# Editing a nanobody against a bacterial Dot/Icm secretion substrate

The target, a substrate of the Dot/Icm secretion system or one domain of it: MTYIEYFKLQAKNLFKDYKTKTPYLDEVINDYLYEYQPQYFDIEQIILSYDIDEDNFSLMKAQHIIALIVGFHKWADLLKASEFELELAKLLIDNYDKVYVEDWEMYIAGVERDNSISIDPQSKLEIFKQVFLGIES

The starting nanobody binder: QLQLVESGGGLVQAGGSMRLSCAASGSVSFILTGWHRQAPGKQRELVAAIIATQTNYDDSVKGRFTISRDNTKNTVYLQMNSLKVEDTAVYYCARQDLFDPDRRYWGQGTQVTVSS

This is the structural model for those sequences.
Amino acid sequence: MTYIEYFKLQAKNLFKDYKTKTPYLDEVINDYLYEYQPQYFDIEQIILSYDIDEDNFSLMKAQHIIALIVGFHKWADLLKASEFELELAKLLIDNYDKVYVEDWEMYIAGVERDNSISIDPQSKLEIFKQVFLGIES
Amino acid sequence: QLQLVESGGGLVQAGGSMRLSCAASGSVSFILTGWHRQAPGKQRELVAAIIATQTNYDDSVKGRFTISRDNTKNTVYLQMNSLKVEDTAVYYCARQDLFDPDRRYWGQGTQVTVSS
């Protein structure tokens, strides 16, 4: 499976979770809310975190959200990303139990900001592997 | 914990050259290492930094100073050429903390004095 195929699958799975949407009447507010039976994602947390319009969500919007979650501004940027950037994005998701994404992002942003350095994607991938995962020889 | 030991400082005439060393107790390849300096009565300032293949220099030292790394010795160097009296300072090496972007680990520093 290529990295692009992997992220397309994640978008499809996020959209599958969204399609489990079922309305229910909330007696406190006397209005309808939605509940979900997701298989792949914490869809309710994602809806909240990204201020998603639950009445207007599509596969294309799911692709956009996946792009945001893995550090891109939009899906088109993910499709044009280097193999190094895509590999890093996948490693960050796959290793969330070892390295928090926020800690990685704070480290790189701090290094670049405080030292006026721009780190290329290949170097970022190697830094993550060797320093944060400890998997380089 | 991480230890950084600077060496190579001393007295040198203006126009001369000097190489500083920063020996680390661990790998230097993919963790940021920076050289800073502090002249009497001034704030500590970044001079040069290196991580992976990326480097940066303060404008006042571009073309005169070169930062480099020897991974087999876990050592970062600062080659200083065409030294000026204004380069007189205590030079410190520092390394970025992995989890706190506002924390650095500092060596004890080495004095560089440039005489006219």
């Amino acid at each position: 499976m290529t990295y692009i195929e992997y992220f397309k699958l994640q978008a499809k799975n996020l959209f599958k979770d969204y399609k489990t949407k079922t309305p229910y009447l909330d007696e406190v507010i006397n209005d309808y809310l939605y509940e979900y039976q997701p298989q792949y994602f914490d869809i309710e947390q994602i809806i909240l975190s990204y201020d998603i319009d639950e009445d207007n969500f599509s596969l294309m919007k799911a692709q956009h959200i996946i792009a945001l979650i893995v550090g891109f501004h939009k899906w088109a940027d993910l499709l044009k990303a280097s193999e190094f950037e895509l590999e890093l994005a996948k490693l960050l998701i796959d290793n969330y139990d070892k390295v928090y994404v926020e800690d990685w992002e704070m480290y790189i942003a701090g290094v670049e900001r405080d030292n006026s350095i721009s780190i290329d994607p290949q170097s970022k991938l190697e830094i993550f592997k060797q320093v944060f995962l400890g998997i380089e020889s | 914990q991480l230890q950084l030991v600077e060496s190579g400082g001393g007295l040198v005439q203006a126009g001369g050259s000097m190489r500083l060393s920063c020996a680390a107790s661990g790998s230097v390849s993919f963790i940021l290492t920076g050289w800073h300096r502090q002249a009497p009565g001034k704030q500590r300032e970044l001079v040069a930094a290196i991580i992976a293949t990326q480097t940066n220099y303060d404008d006042s030292v571009k073309g005169r100073f070169t930062i480099s790394r020897d991974n087999t010795k876990n050592t970062v160097y600062l080659q200083m050429n065409s030294l000026k009296v204004e380069d007189t300072a205590v030079y410190y090496c520092a390394r970025q903390d992995l989890f706190d972007p506002d924390r650095r680990y500092w060596g004890q520093g080495t004095q560089v004095t440039v005489s006219s």

The target site combines nonpolar helix residues (V111, I127, V131) and loop isoleucines (I117, I119) with polar neighbors such as D114, N115 and D120. All three binder CDR loops reach it. Numbering runs sequentially along each chain; here, residues numbered up to 104 are the binder's and higher ones the target's. All structures and outcomes are computed predictions, not measurements.

## Round 1: F to N at position 30, T to W at position 55

In CDR1, F30 rests against target E126, I127 and Q130; in CDR2, T55 grazes I117. Are these edits predicted to hold the target more firmly than the starting design does?

Result: No, less firmly, so the starting design remains the running best. No reliable pose emerges, leaving the cause unclear.

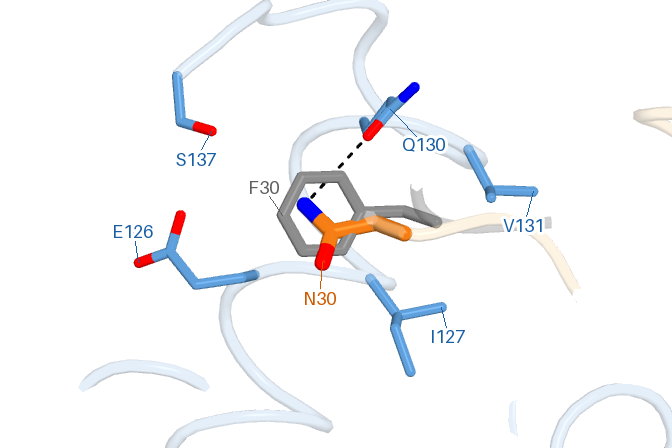
F to N at position 30, with the old side chain gray, the new one orange, and target residues including E126, I127 and Q130 blue. Dashes in these pictures mark polar contacts in a single prediction; the text counts only contacts that most of the models share.

## Round 2: L to M at position 32, Q to W at position 96

L32 in CDR1 touches target V111 and N115, and Q96 in CDR3 touches V111. What happens to predicted binding with these edits?

Result: It probably stays level, and neither edit is kept. M32 meets Y107, V111 and I127, while W96 meets N115. Binder S29 and I31 gain contacts as F30 loses its own, so gains and losses may cancel.

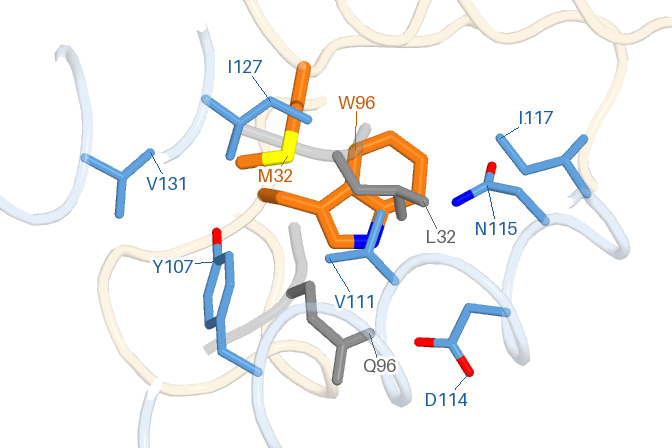
L to M at position 32 and Q to W at position 96, with target Y107, V111, N115 and I127.

## Round 3: I to V at position 51, F to Y at position 99

I51 in CDR2 lies against target I119 and I127; F99 in CDR3 has no stable partner. Does this variant show enhanced predicted affinity over the running best?

Result: No, comparable, and the running best stands. V51 keeps the same partners, suggesting that a shorter branched side chain suffices in this pose. Y99 only brushes Y107.

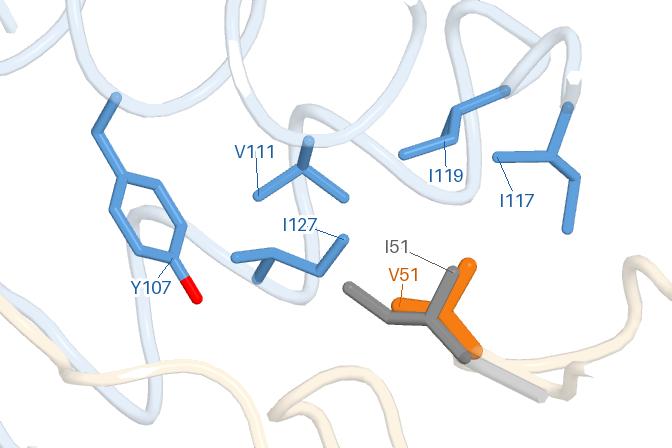
I to V at position 51, with target I117, I119 and I127.

## Round 4: L to F at position 32, Q to N at position 54

L32 touches target V111 and N115. Q54 in CDR2 lies on I117 and I119 and hydrogen-bonds to D120. Is the edited binder predicted to be weaker or stronger?

Result: Much stronger, and both edits carry forward. The pose shifts, with F32 against N115. N54 keeps the old contacts and adds a hydrogen bond to the D120 backbone, while binder L98 bonds through its backbone to target Y107. The shorter amide may fit the target loop more closely, though the new ring could matter as much.

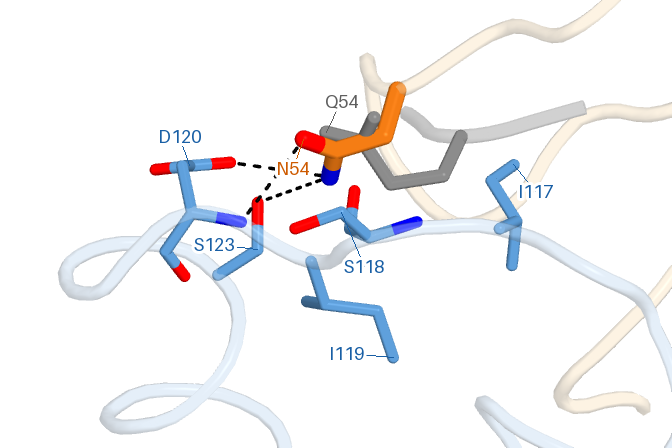
Q to N at position 54, with target I117, I119 and D120.

## Round 5: I to V at position 31, N to W at position 54

I31 in CDR1 contacts target V111 and I127, while N54 touches I117 and I119 and hydrogen-bonds to D120. Is this version expected to bind better than the running best?

Result: Yes, it is the better predicted binder, and both edits stay. In a shifted pose, V31 skims Y107, while W54 spreads across I117, I119, S123 and I127 and hydrogen-bonds to S123. Covering these isoleucines plausibly outweighs losing the bonds to D120, although neither edit is tested alone.

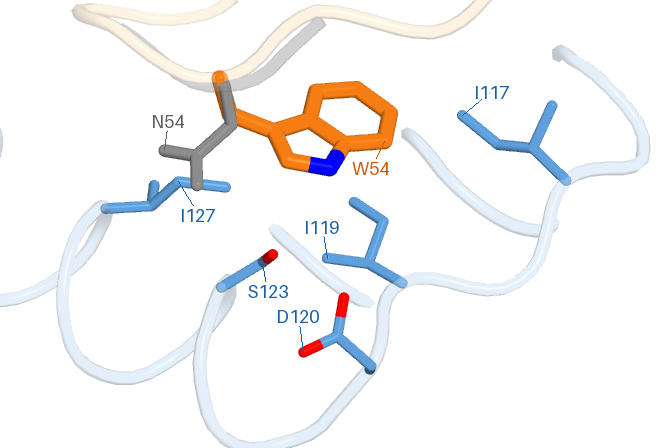
N to W at position 54, with the old binder overlaid on the new pose beside target I117, I119, S123 and I127.

## Round 6: V to W at position 31, T to G at position 53

V31 skims target Y107. T53 in CDR2 rests on Q130, hydrogen-bonding through both side chain and backbone. Do these edits leave the target more firmly bound in the prediction?

Result: No, less firmly, and both are dropped. W31 still only skims Y107, and G53 retains just the backbone bond. The large ring seems to add little, while glycine gives up side-chain contact and may loosen the loop.

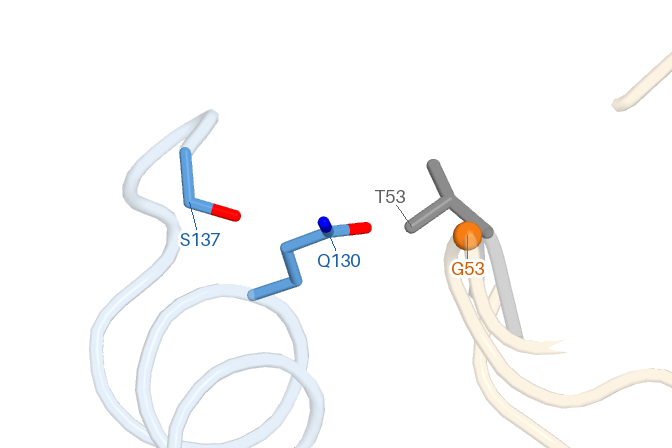
T to G at position 53, with target Q130 and S137.

## Round 7: F to T at position 30, W to M at position 54

F30 now touches target V131, and W54 covers I117, I119, S123 and I127. What happens to modelled binding when both rings are replaced?

Result: It probably improves, and this becomes the running best. The pose moves again, leaving T30 without a lasting contact. M54 lies against I119 and D120, its backbone hydrogen-bonding to S123. Binder V31 gains V111 and I127, and I51 gains I117 but loses I127. Removing bulk may let these neighbors settle onto the nonpolar surface.

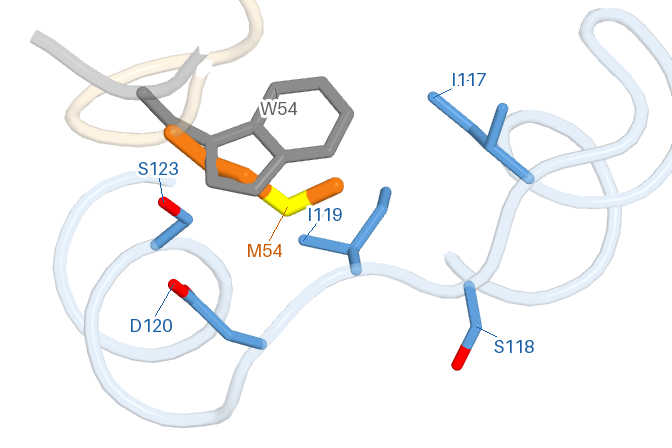
W to M at position 54, with the old binder overlaid on the new pose beside target I119, D120 and S123.

## Round 8: T to Q at position 53, L to Y at position 98

T53 now hydrogen-bonds to target S123 through side chain and backbone. L98 in CDR3 touches Q130 and V131, its backbone bonding to Y107. Does this variant show enhanced computed affinity?

Result: No, greatly diminished, and it is discarded. Q53 only grazes S123 and E126, and binder I51 also loses its backbone bond to S123. Y98 keeps Y107 and V131 but loses Q130. Glutamine may be too long for the bonding around S123, and tyrosine may fit less well than leucine.

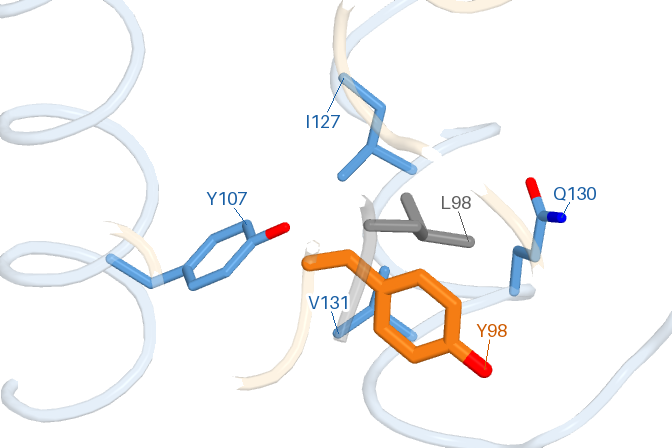
L to Y at position 98, with target Y107, Q130 and V131.

## Round 9: N to R at position 56, L to D at position 98

N56 in CDR2 sits against target I117, and L98 contacts Y107, Q130 and V131. Weaker or stronger: what is predicted for the binder with R56 and D98?

Result: Much weaker, so neither edit stays. The binder cannot be placed with confidence. Both edits put charges where nonpolar target side chains were touched, and shedding water there is probably costly.

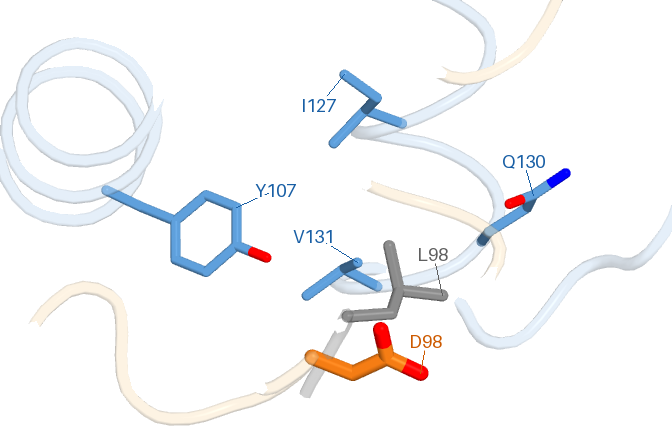
L to D at position 98, with target Y107, Q130 and V131.

## Round 10: A to G at position 52, T to S at position 53

A52 in CDR2 nestles against target S123 and I127, and T53 hydrogen-bonds to S123. Is this version a better predicted binder than the running best?

Result: No, they are on par, and the running best is unchanged. G52 makes only glancing contact. S53 bonds to S123 and E126 through its backbone and to E126 through its hydroxyl, perhaps offsetting the lost packing.

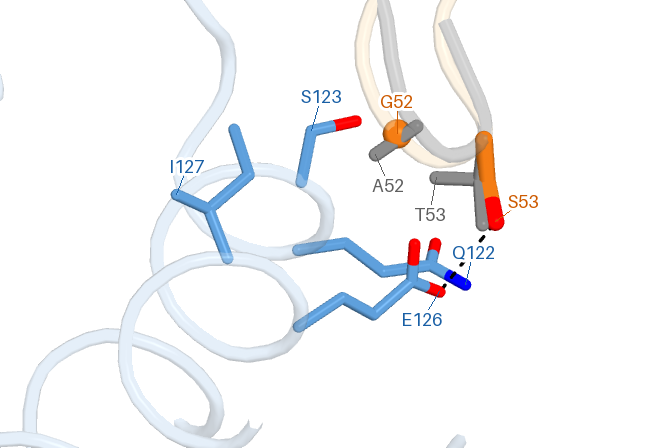
A to G at position 52 and T to S at position 53, with target S123, E126 and I127.

## Round 11: F to H at position 32, N to W at position 56

F32 leans on target N115, and N56 on I117. Are these edits expected to grip the target more firmly?

Result: No, far less firmly, and both are set aside. There is no dependable pose to explain why. Histidine's polarity or tryptophan's bulk could be responsible.

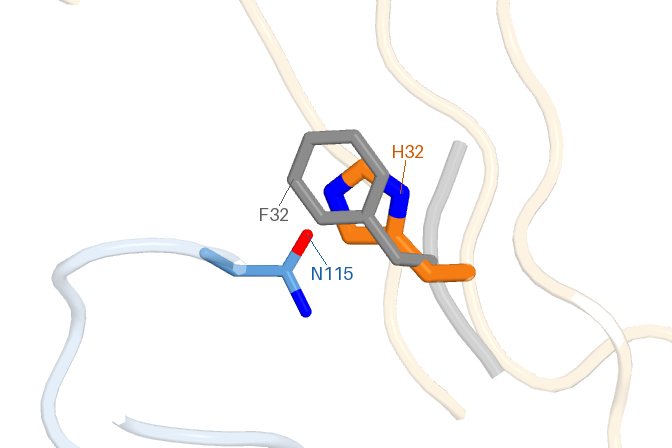
F to H at position 32, with target N115.

## Round 12: V to I at position 31, I to V at position 51

V31 touches target V111 and I127. I51 touches I117 and I119, its backbone bonding to S123. What happens to predicted binding with this exchange?

Result: It probably deteriorates, and the exchange is dropped. I31 adds Y107, while V51 loses I117. Valine at position 51 appears tolerated in round 3, but this pose may need isoleucine's reach. Extra bulk at position 31 could also contribute.

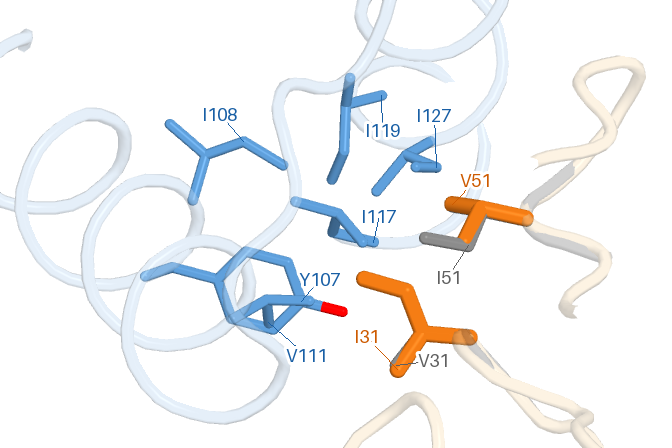
V to I at position 31 and I to V at position 51, with target Y107, V111, I117 and I119.

## Round 13: M to T at position 54, N to I at position 56

M54 contacts target I119, D120 and S123, and N56 contacts I117. Does this variant show enhanced modelled affinity?

Result: No, diminished, and the running best holds. The pose shifts, putting T54 on I127 and I56 on I117 and I119. Binder V31 leaves V111 and I127, and I51 trades I117 for I127. These losses may outweigh the new contacts.

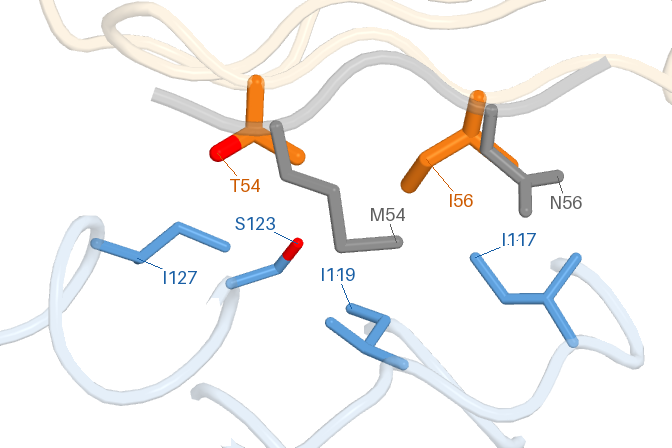
M to T at position 54 and N to I at position 56, with the old binder overlaid on the new pose beside target I117, I119 and I127.

## Round 14: I to P at position 51, A to V at position 52

I51 lies on target I117 and I119 and bonds to S123; A52 touches S123 and I127. Weaker or stronger: what is predicted with P51 and V52?

Result: Much weaker, and neither edit is retained. No trustworthy pose is found. Proline restricts the backbone and lacks an amide hydrogen, while valine adds bulk, so either might disturb the fit around S123.

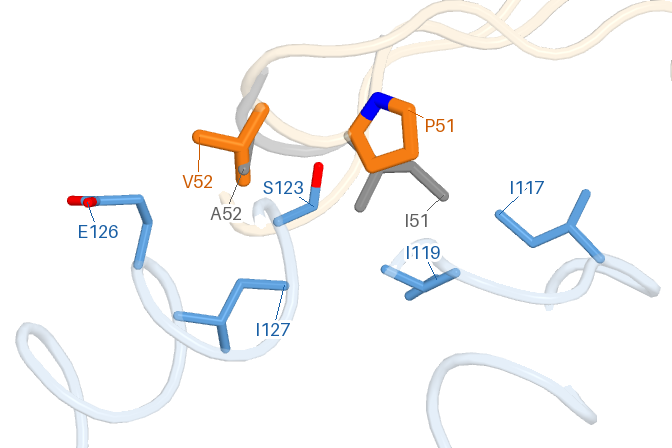
I to P at position 51 and A to V at position 52, with target I117, I119, S123 and I127.

## Round 15: V to I at position 31, T to S at position 53

V31 rests on target V111 and I127, and T53 hydrogen-bonds to S123. Is this version expected to be better than the running best?

Result: No, it is a poorer predicted binder and is not kept. I31 has the same partners, but S53 bonds to E126 instead of S123, and binder I51 loses its bond to S123. The level outcome of round 10 has S53 still bonded to S123, so losing that link may matter, as may the larger I31.

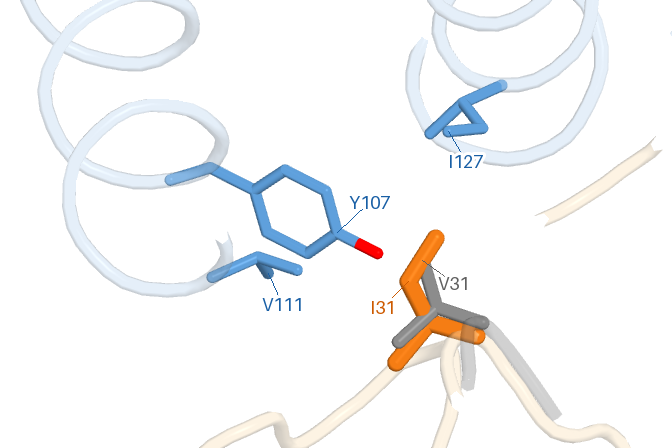
V to I at position 31, with target Y107, V111 and I127.

## The overall best design

The round 7 design is the overall best, carrying T30, V31, F32 and M54. It is predicted to bind far better than the start, with moderate confidence in the modelled interface.

Its sequence: QLQLVESGGGLVQAGGSMRLSCAASGSVSTVFTGWHRQAPGKQRELVAAIIATMTNYDDSVKGRFTISRDNTKNTVYLQMNSLKVEDTAVYYCARQDLFDPDRRYWGQGTQVTVSS

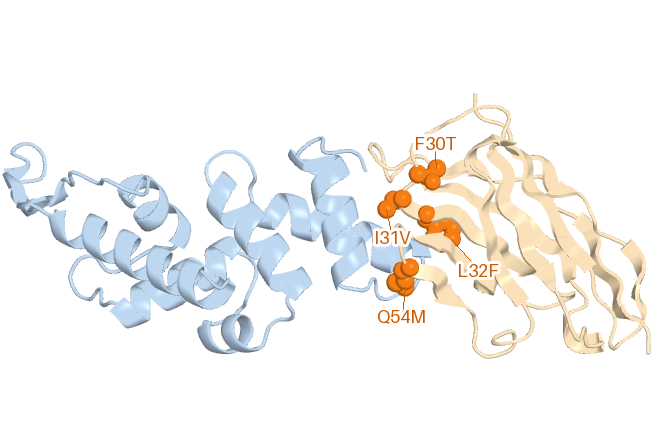
The whole final complex, with the target pale blue, the binder pale orange and side chains that differ from the start as orange spheres.

## What this target wants from a binder

Because the edits come in pairs, preferences at single positions are inferences. In CDR2, the predictions favor nonpolar packing beside hydrogen bonds to target S123. That means isoleucine at position 51 against I117 and I119, a small residue at 52, and threonine at 53 with its hydroxyl on S123. Flexible methionine suits position 54 beside I119, and compact, neutral asparagine suits 56 beside I117.

In CDR1, they favor a small nonpolar valine at position 31 against target V111 and I127, and phenylalanine at 32 against N115; position 30 needs no ring. In CDR3, the favored design keeps L98 and F99 on target V131 and P101 on Y107, while polar Q96 and R104 hydrogen-bond to N115.

The predictions disfavor designs with glycine or glutamine at position 53, proline at 51 paired with valine at 52, or threonine at 54 paired with isoleucine at 56. They also argue against enlarging V31, placing histidine at 32, or adding charge or aromatic bulk at 56 and 98.